The target was RNA 3'-terminal phosphate cyclase from Acinetobacter baumannii.

Target sequence: KRSFIKKWNLHKIIYRLEMRKSAEQIADHLAKDVNLYLSSQAVVDEYLADQLLLPLALGQGGEFTAQCISEHTRTQAAMIEKFIDCEIEFIELNPHHFHVKVKV

Starting nanobody, numbered sequentially rather than by an antibody scheme: QVQLQESGGGLVQAGGSLRLSCAASGRTDDTPAMGWFRQAPGTEREFVAAIIWSSGFTYYADSVKGRFTISIDKAKNTVYLQMNSLKPEDTAVYYCAAIVRESYYSTYEYWGQGTQVTVSS

Structure prediction before any mutation:
């Protein structure tokens, strides 16, 4: 049983390997999948949480809930806030649900 | 500054329903989430449910999924816990709790006094 992080990383590799498709088509597909996943109130693992911070900060922000917030993710959030005008908040709902809000 | 007042607890037979209310006076935008916890004698307090105030997103402990529903009334600054299909193991003191926004990391800061729920078999 593989984590969402491993699946997410493989998805990024497949995206690169499908360069024959237009970049717009691939980006639209990925954005739709991510938006559908997050809007379903899915709880992401700690690795996907780490991968979502920068895209949300560079985009229009957003929010999601994670199973765990690692020290790497907390450090990355602090680094992102130094270089990008945004606020990243972590809200512990219980030991297995941490709500993350990226406000741009 | 946030004061939490629970109500609605009581005695109910197994299979029955109860609705708990939590009035959150003094709640502001600095209170991004609220939740319900419960504690039976001799056990640790356990998470039951939480709701994100702005989005309405909800989260539940596995033991209550499908039976309990958390909701809010933003106009009344009130959080509810609808408890259906109650079981004797749901017997506990139920606490309302509010998260207050801290710098980068927030968790439950304010707690109510608790309301007793007793489910008889």
């Amino acid at each position: 049983k593989r984590s969402f992080i491993k699946k997410w990383n493989l998805h990024k590799i497949i995206y690169r390997l499908e360069m024959r498709k237009s970049a717009e088509q691939i980006a639209d597909h990925l954005a739709k999948d991510v938006n559908l996943y997050l809007s379903s109130q899915a709880v992401v693992d700690e690795y996907l949480a780490d991968q979502l911070l920068l895209p949300l900060a560079l985009g229009q922000g957003g929010e999601f809930t994670a199973q765990c917030i690692s020290e790497h993710t907390r450090t990355q959030a602090a680094m992102i806030e130094k270089f990008i005008d945004c606020e990243i908040e972590f809200i512990e709902l219980n030991p297995h649900h941490f709500h993350v809000k990226v406000k741009v | 500054q946030v004061q939490l007042q629970e109500s609605g607890g009581g005695l109910v037979q197994a299979g029955g329903s109860l609705r708990l209310s939590c009035a959150a006076s003094g709640r502001t935008d600095d209170t991004p989430a609220m939740g319900w916890f419960r504690q039976a004698p001799g056990t640790e307090r356990e998470f039951v449910a939480a709701i994100i105030w702005s989005s309405g997103f909800t989260y539940y402990a596995d033991s209550v999924k499908g039976r309990f529903t958390i909701s809010i009334d933003k106009a009344k600054n009130t959080v509810y816990l609808q408890m259906n299909s109650l079981k004797p193991e749901d017997t506990a003191v139920y606490y309302c709790a509010a998260i207050v926004r801290e710098s980068y990391y927030s968790t439950y800061e304010y707690w109510g006094q608790g309301t007793q729920v007793t489910v008889s078999s």

All structures and binding outcomes described here came from computational prediction, and none was measured.

## Round 1: Y108I

Y108I, in the binder's CDR3, was predicted to be very harmful. Tyr108 had rested against the target's Leu93, a strand residue, and formed a hydrogen bond with its backbone. With isoleucine there, the nanobody could not be placed on the target with confidence, so no new contacts could be assigned. Isoleucine is hydrophobic but shorter than tyrosine and has no hydroxyl, which suggested that the site needed the ring, the hydrogen bond or both. The starting design remained the running best.

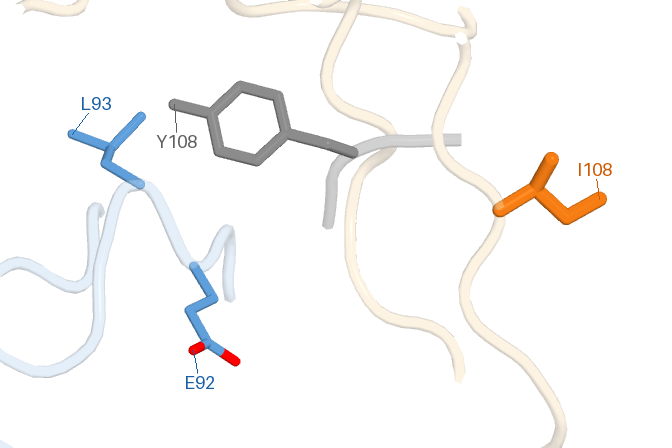
Y108I laid onto the earlier design's pose near target Glu92 and Leu93, with the old side chain in gray, the new one in orange and target residues in blue. Dashes in these pictures mark polar contacts in a single prediction; the text follows the consensus of the predictions, so the two can differ.

## Round 2: S103G

The CDR3 substitution S103G was superior by the score and became the running best. Neither the serine nor the glycine made consistent contact with the target, so the contacts did not explain the gain. Glycine can adopt backbone angles that are unfavorable for other residues. One possibility was that this freedom helped the loop present the residues that followed it, which paired with a target strand.

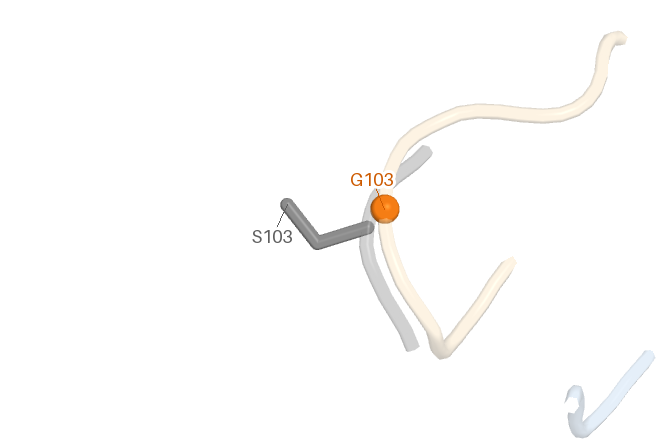
Close-up of S103G, with no target residue near enough to be drawn.

## Round 3: Y105F

Y105F was predicted to be harmless, though it brought no gain. In CDR3, the binder's Tyr105 lay against the target's Arg74, Phe90, Glu92 and Phe98 and formed a hydrogen bond with Glu92. Phenylalanine, the same ring without the hydroxyl, kept all of that packing and lost only the hydrogen bond. This implied that the ring supplied most of the position's value. Tyr105 stayed in the running best.

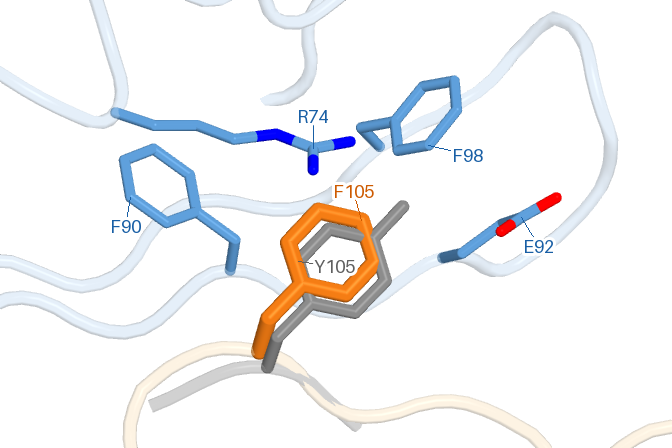
Close-up of Y105F with target Arg74, Phe90, Glu92 and Phe98.

## Round 4: P32L

With P32L in CDR1, the nanobody was predicted to bind more tightly. Both proline and leucine touched the target's Ile91, but leucine's longer, more flexible side chain may have fitted this hydrophobic strand residue better.

Contacts also shifted elsewhere. In the binder's CDR2, Phe57 gained packing against the target's His99, and Tyr59 gained a hydrogen bond to the same histidine. The binder's Arg101 also no longer sat close to the like charge of the target's Lys101. The benefit may therefore have come partly from a resettling of the wider interface. Leu32 joined Gly103 in the running best.

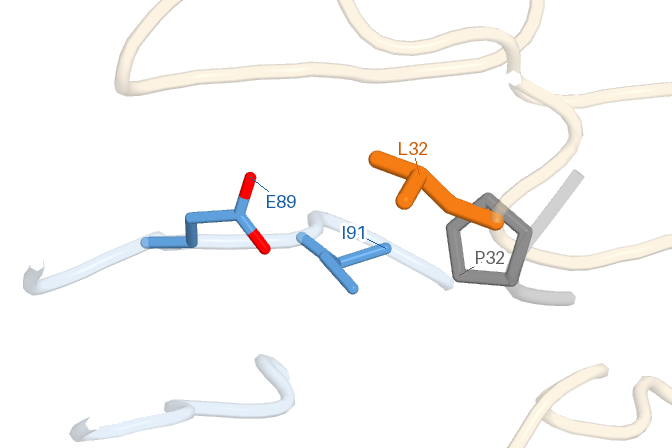
Close-up of P32L with target Glu89 and Ile91.

## Round 5: G103R

G103R was inferior by the score and was not kept. The binder's Gly103 had only grazed the target's Glu89, and arginine made no lasting contact, despite having the opposite charge to that glutamate. In CDR2, the binder's Thr58 lost a backbone hydrogen bond to the target's Gln41. These small changes gave no clear explanation, although the result fitted the idea that the loop worked best without a side chain at this position.

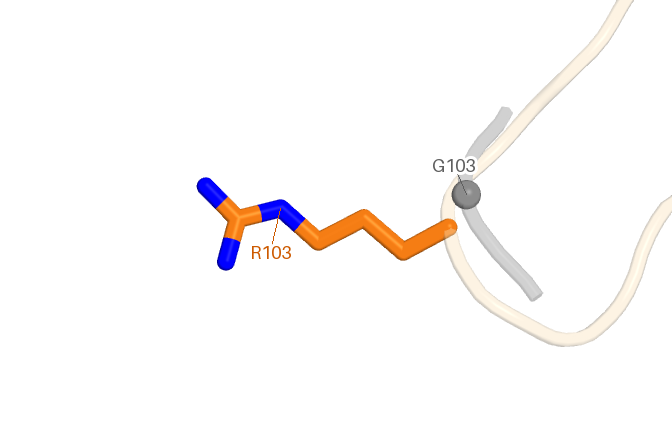
Close-up of G103R, with no target residue close enough to be drawn.

## Round 6: L32F

The L32F variant was predicted to bind much more weakly. Phenylalanine kept the CDR1 contact with the target's Ile91 and also reached the target's His99, but the binder's Phe57 lost its own packing on that histidine. Meanwhile, the binder's Arg101 came close to the target's Lys101 and Lys103, bringing positive charges together.

The bulky ring probably crowded its neighbors and disturbed their arrangement. Of the residues tried here, leucine seemed to offer the right amount of hydrophobic bulk, and it was retained.

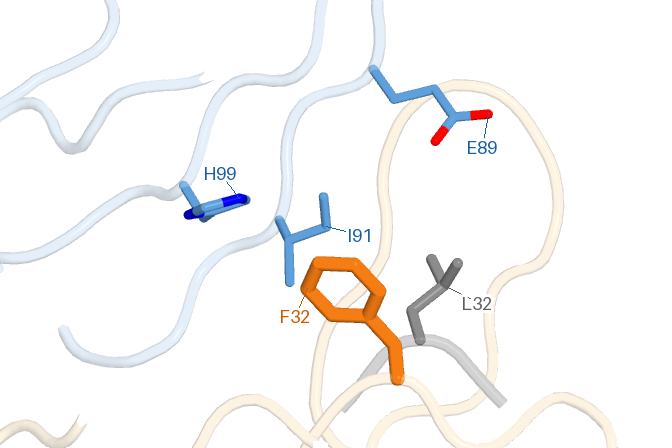
Close-up of L32F with target Glu89, Ile91 and His99.

## Round 7: R101K

R101K left the predicted binding essentially unchanged. Arg101, in the binder's CDR3, formed a salt bridge with the target's Glu89. Lysine preserved that bridge and added one to the target's Glu87, while the binder's Ser54 gained a hydrogen bond to the target's Lys101. The extra polar contacts brought no evident benefit, perhaps because such pairings at a protein surface compete with water. Either positive residue appeared to suit this acidic patch, and the running best kept arginine.

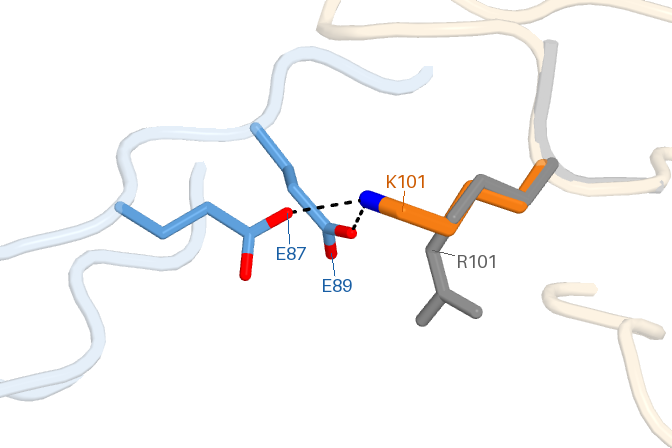
Close-up of R101K with target Glu87 and Glu89.

## Round 8: G103V

By the score, G103V was far inferior to the running best. Valine did not keep even the glycine's faint contact with the target's Glu89. Next door in CDR3, Tyr104 lost its backbone-to-backbone hydrogen bond with the target's Phe90. New CDR2 contacts, from Ser54 to the target's Lys101 and from Phe57 to the target's Glu63, did not compensate.

Valine branches close to the backbone and restricts its conformation, so it may have pulled the loop away from the target strand. Serine, arginine and valine had all fared worse than glycine, which pointed to a role in loop shape. Gly103 stayed.

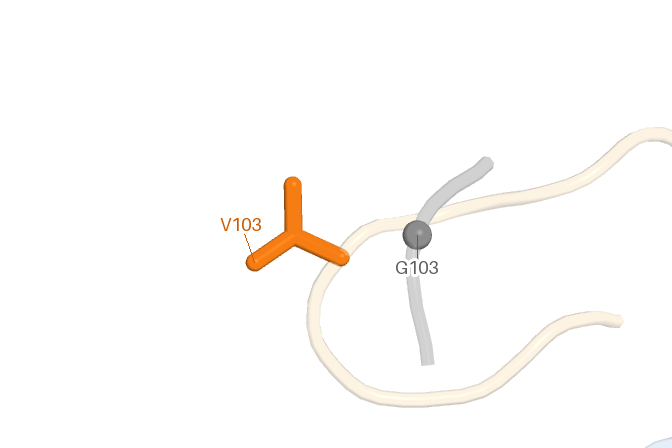
Close-up of G103V, with no target residue near enough to appear.

## Round 9: Y108R

Y108R was predicted to be severely harmful and was discarded. The binder's Tyr108 had both packed against the target's Leu93 and hydrogen-bonded to its backbone, whereas the arginine variant yielded no reliable model of the complex. Arginine is long and can donate hydrogen bonds, but it is also charged, flexible and not aromatic. Together with the isoleucine result, this suggested that neither hydrophobicity nor hydrogen-bonding ability alone could replace tyrosine here.

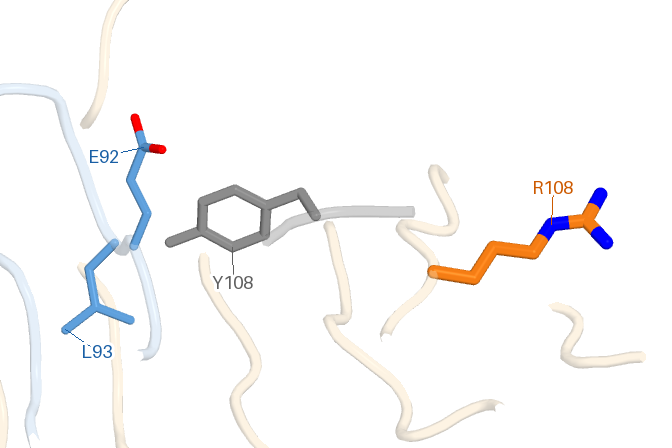
Y108R laid onto the earlier design's pose, beside target Glu92 and Leu93.

## Round 10: Y105D

Predicted binding was much weaker with Y105D. Aspartate formed a salt bridge with the target's Arg74, but gave up the tyrosine's packing against that arginine and the target's Phe90, Glu92 and Phe98, as well as the hydrogen bond to Glu92. Since phenylalanine had been tolerated, loss of the ring was the likely cause. A small, negatively charged side chain was probably a poor match for a site lined by phenylalanines and a glutamate. The binder kept Tyr105.

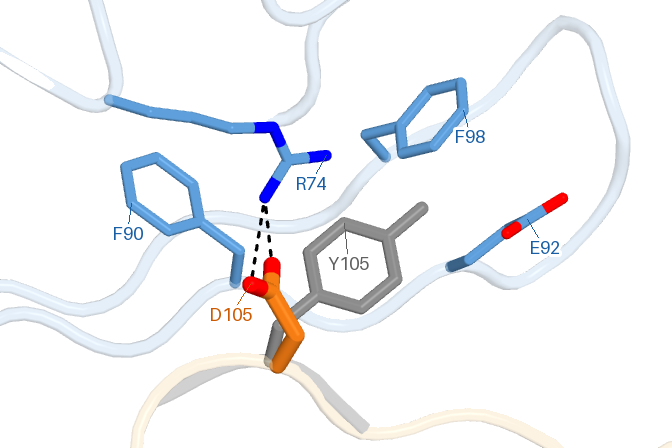
Close-up of Y105D with target Arg74, Phe90, Glu92 and Phe98.

## Round 11: F57Y

F57Y, in CDR2, was neither superior nor inferior by the score. Tyrosine lay against the target's Gln41 and His99 just as phenylalanine had, and its hydroxyl found no hydrogen-bonding partner on the target. Nearby, the binder's Ser54 picked up a hydrogen bond to the target's Lys101, with no apparent effect. The position seemed to accept either ring, and Phe57 was retained.

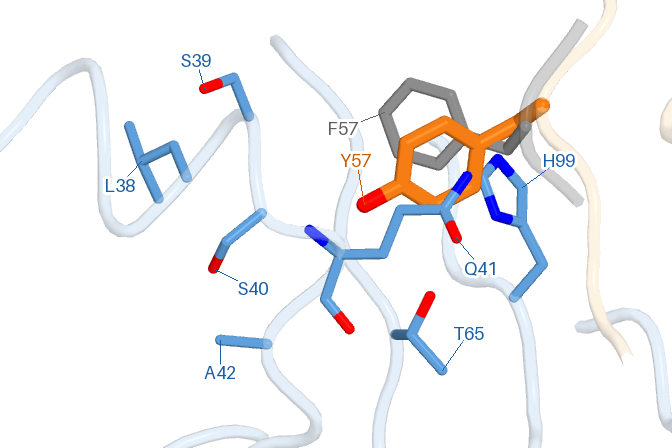
Close-up of F57Y with surrounding target residues, including Gln41, Thr65 and His99.

## Round 12: Y104R

The CDR3 substitution Y104R was predicted to be helpful. The binder's Tyr104 had packed against the target's Phe90 and shared a backbone-to-backbone hydrogen bond with it. Arginine kept both interactions and extended to a target helix, where it touched Ala78 and formed a salt bridge with Glu81. Its long aliphatic stem could plausibly stand in for the ring while its charged tip reached a partner that tyrosine had not used.

The binder's Thr58 lost its backbone hydrogen bond to the target's Gln41, which suggested that this bond was dispensable. Arg104 was carried forward with Leu32 and Gly103 in the new running best.

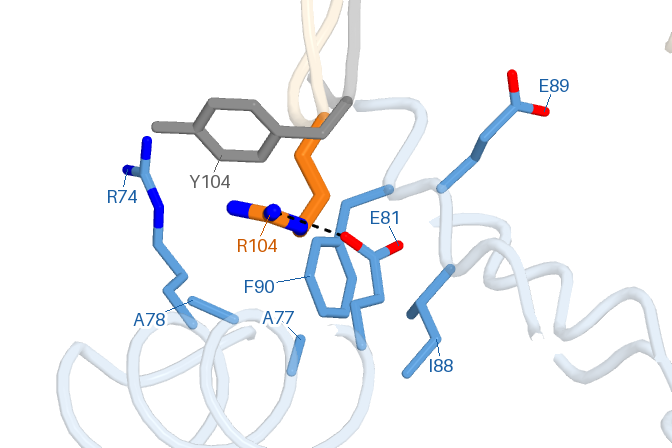
Close-up of Y104R with nearby target residues, including Ala78, Glu81 and Phe90.

## Round 13: S106N

S106N made little difference to the predicted binding and was not adopted. In CDR3, the binder's Ser106 used its backbone to hydrogen-bond with the backbones of the target's Phe90 and Glu92, as neighboring strands do in a sheet. Asparagine preserved this pairing and added a side-chain hydrogen bond to the Phe90 backbone, and the binder's Ile52 gained contact with the target's Ile91. The main chain appeared to do the important work here, with either small polar side chain acceptable.

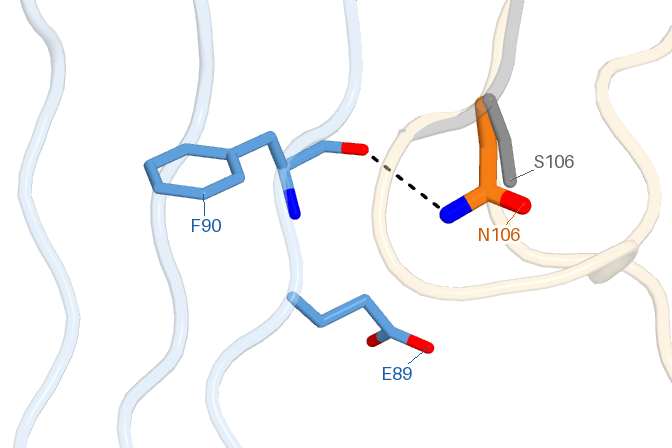
Close-up of S106N with target Glu89 and Phe90.

## Round 14: I52L

The I52L variant was on a par with the running best by the score. At this CDR2 position, isoleucine and leucine both nestled against the target's Leu93 and His99. The two side chains have the same size and differ only in branching, so the site seemed to accept aliphatic bulk without demanding an exact shape. Ile52 remained.

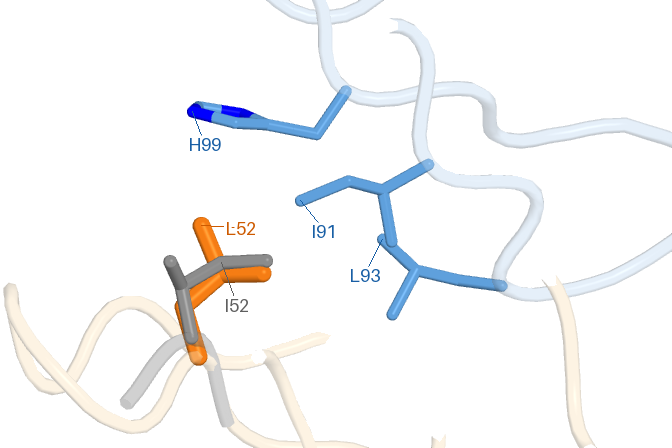
Close-up of I52L with target Ile91, Leu93 and His99.

## Round 15: G56E

G56E was predicted to be harmless but no improvement, and the running best was unchanged. Neither glycine nor glutamate at this CDR2 position engaged the target consistently, and the only new contact was between the binder's Ile52 and the target's Ile91. The glutamate probably faced solvent. Unlike Gly103, this glycine could be replaced without a predicted cost.

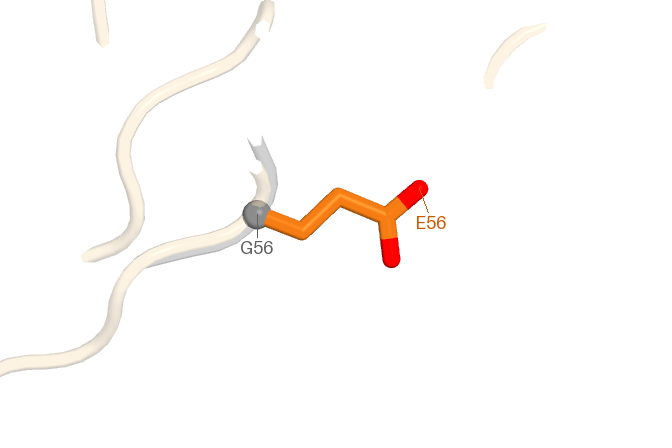
Close-up of G56E, with no target residue close enough to be shown.

## Round 16: Y59K

With Y59K, the nanobody was predicted to bind more weakly. In CDR2, Tyr59 had packed against the target's Thr65, Leu93 and His97 and formed hydrogen bonds with the target's Thr65 and His99. Lysine touched only His97, through packing and a hydrogen bond. The binder's Ile52 also traded its contact with the target's Leu93 for one with Ile91, and the backbone bond from binder Thr58 to target Gln41 returned. A narrow, flexible lysine apparently could not span these strands as the ring and hydroxyl had, so Tyr59 was kept.

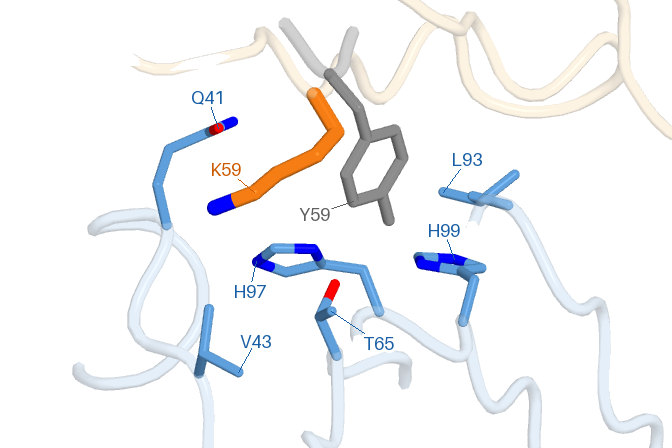
Close-up of Y59K with nearby target residues, including Thr65, Leu93, His97 and His99.

## The final design

The best design overall came from round 12 and combined P32L, S103G and Y104R. It was far superior to the starting nanobody by the score, although its predicted interface was only moderately confident.

Final sequence: QVQLQESGGGLVQAGGSLRLSCAASGRTDDTLAMGWFRQAPGTEREFVAAIIWSSGFTYYADSVKGRFTISIDKAKNTVYLQMNSLKPEDTAVYYCAAIVREGRYSTYEYWGQGTQVTVSS

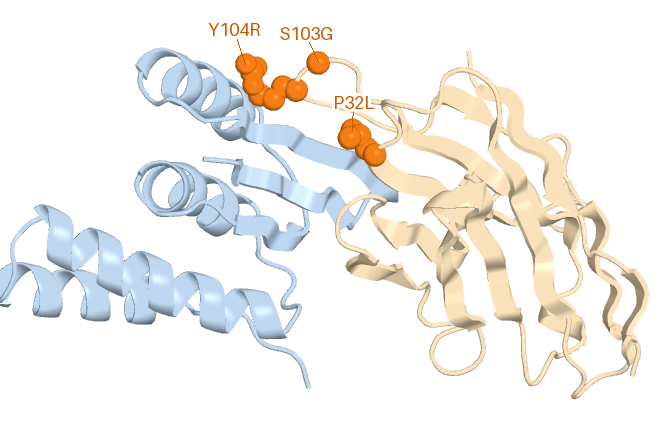
The whole final complex, with the target in pale blue, the binder in pale orange and side chains that differ from the start as orange spheres.

## What the predictions favored

The modelled interface centered on the target strand from Glu89 to Leu93. The predictions favored a CDR3 that paired with it through the backbones of binder residues 104 and 106, supported by hydrogen bonds from Thr107 and Tyr108 to the strand's backbone. Glycine was preferred at binder position 103, probably to let the loop take this shape.

Aromatic side chains on the binder appeared to anchor the complex. The predictions favored tyrosine at 108 against the target's Leu93, tyrosine or phenylalanine at 105 against its Phe90 and Phe98, and tyrosine at 59 among its Thr65, His97 and His99. Medium-sized aliphatic residues suited the strand's hydrophobic side chains, with leucine at binder position 32 for Ile91 and isoleucine or leucine at 52 for Leu93. Positive residues suited the target's glutamates, with arginine at 104 for Glu81 and arginine or lysine at 101 for Glu89. Binder positions 56, 57 and 106 tolerated the substitutions tried.

The changes to avoid, by these predictions, were removing the rings at binder positions 59, 105 or 108, adding a side chain at 103, and enlarging 32 to phenylalanine. A new salt bridge or hydrogen bond did not make up for lost aromatic packing, and the salt bridge that accompanied a predicted gain came from a residue that preserved the existing packing and backbone pairing.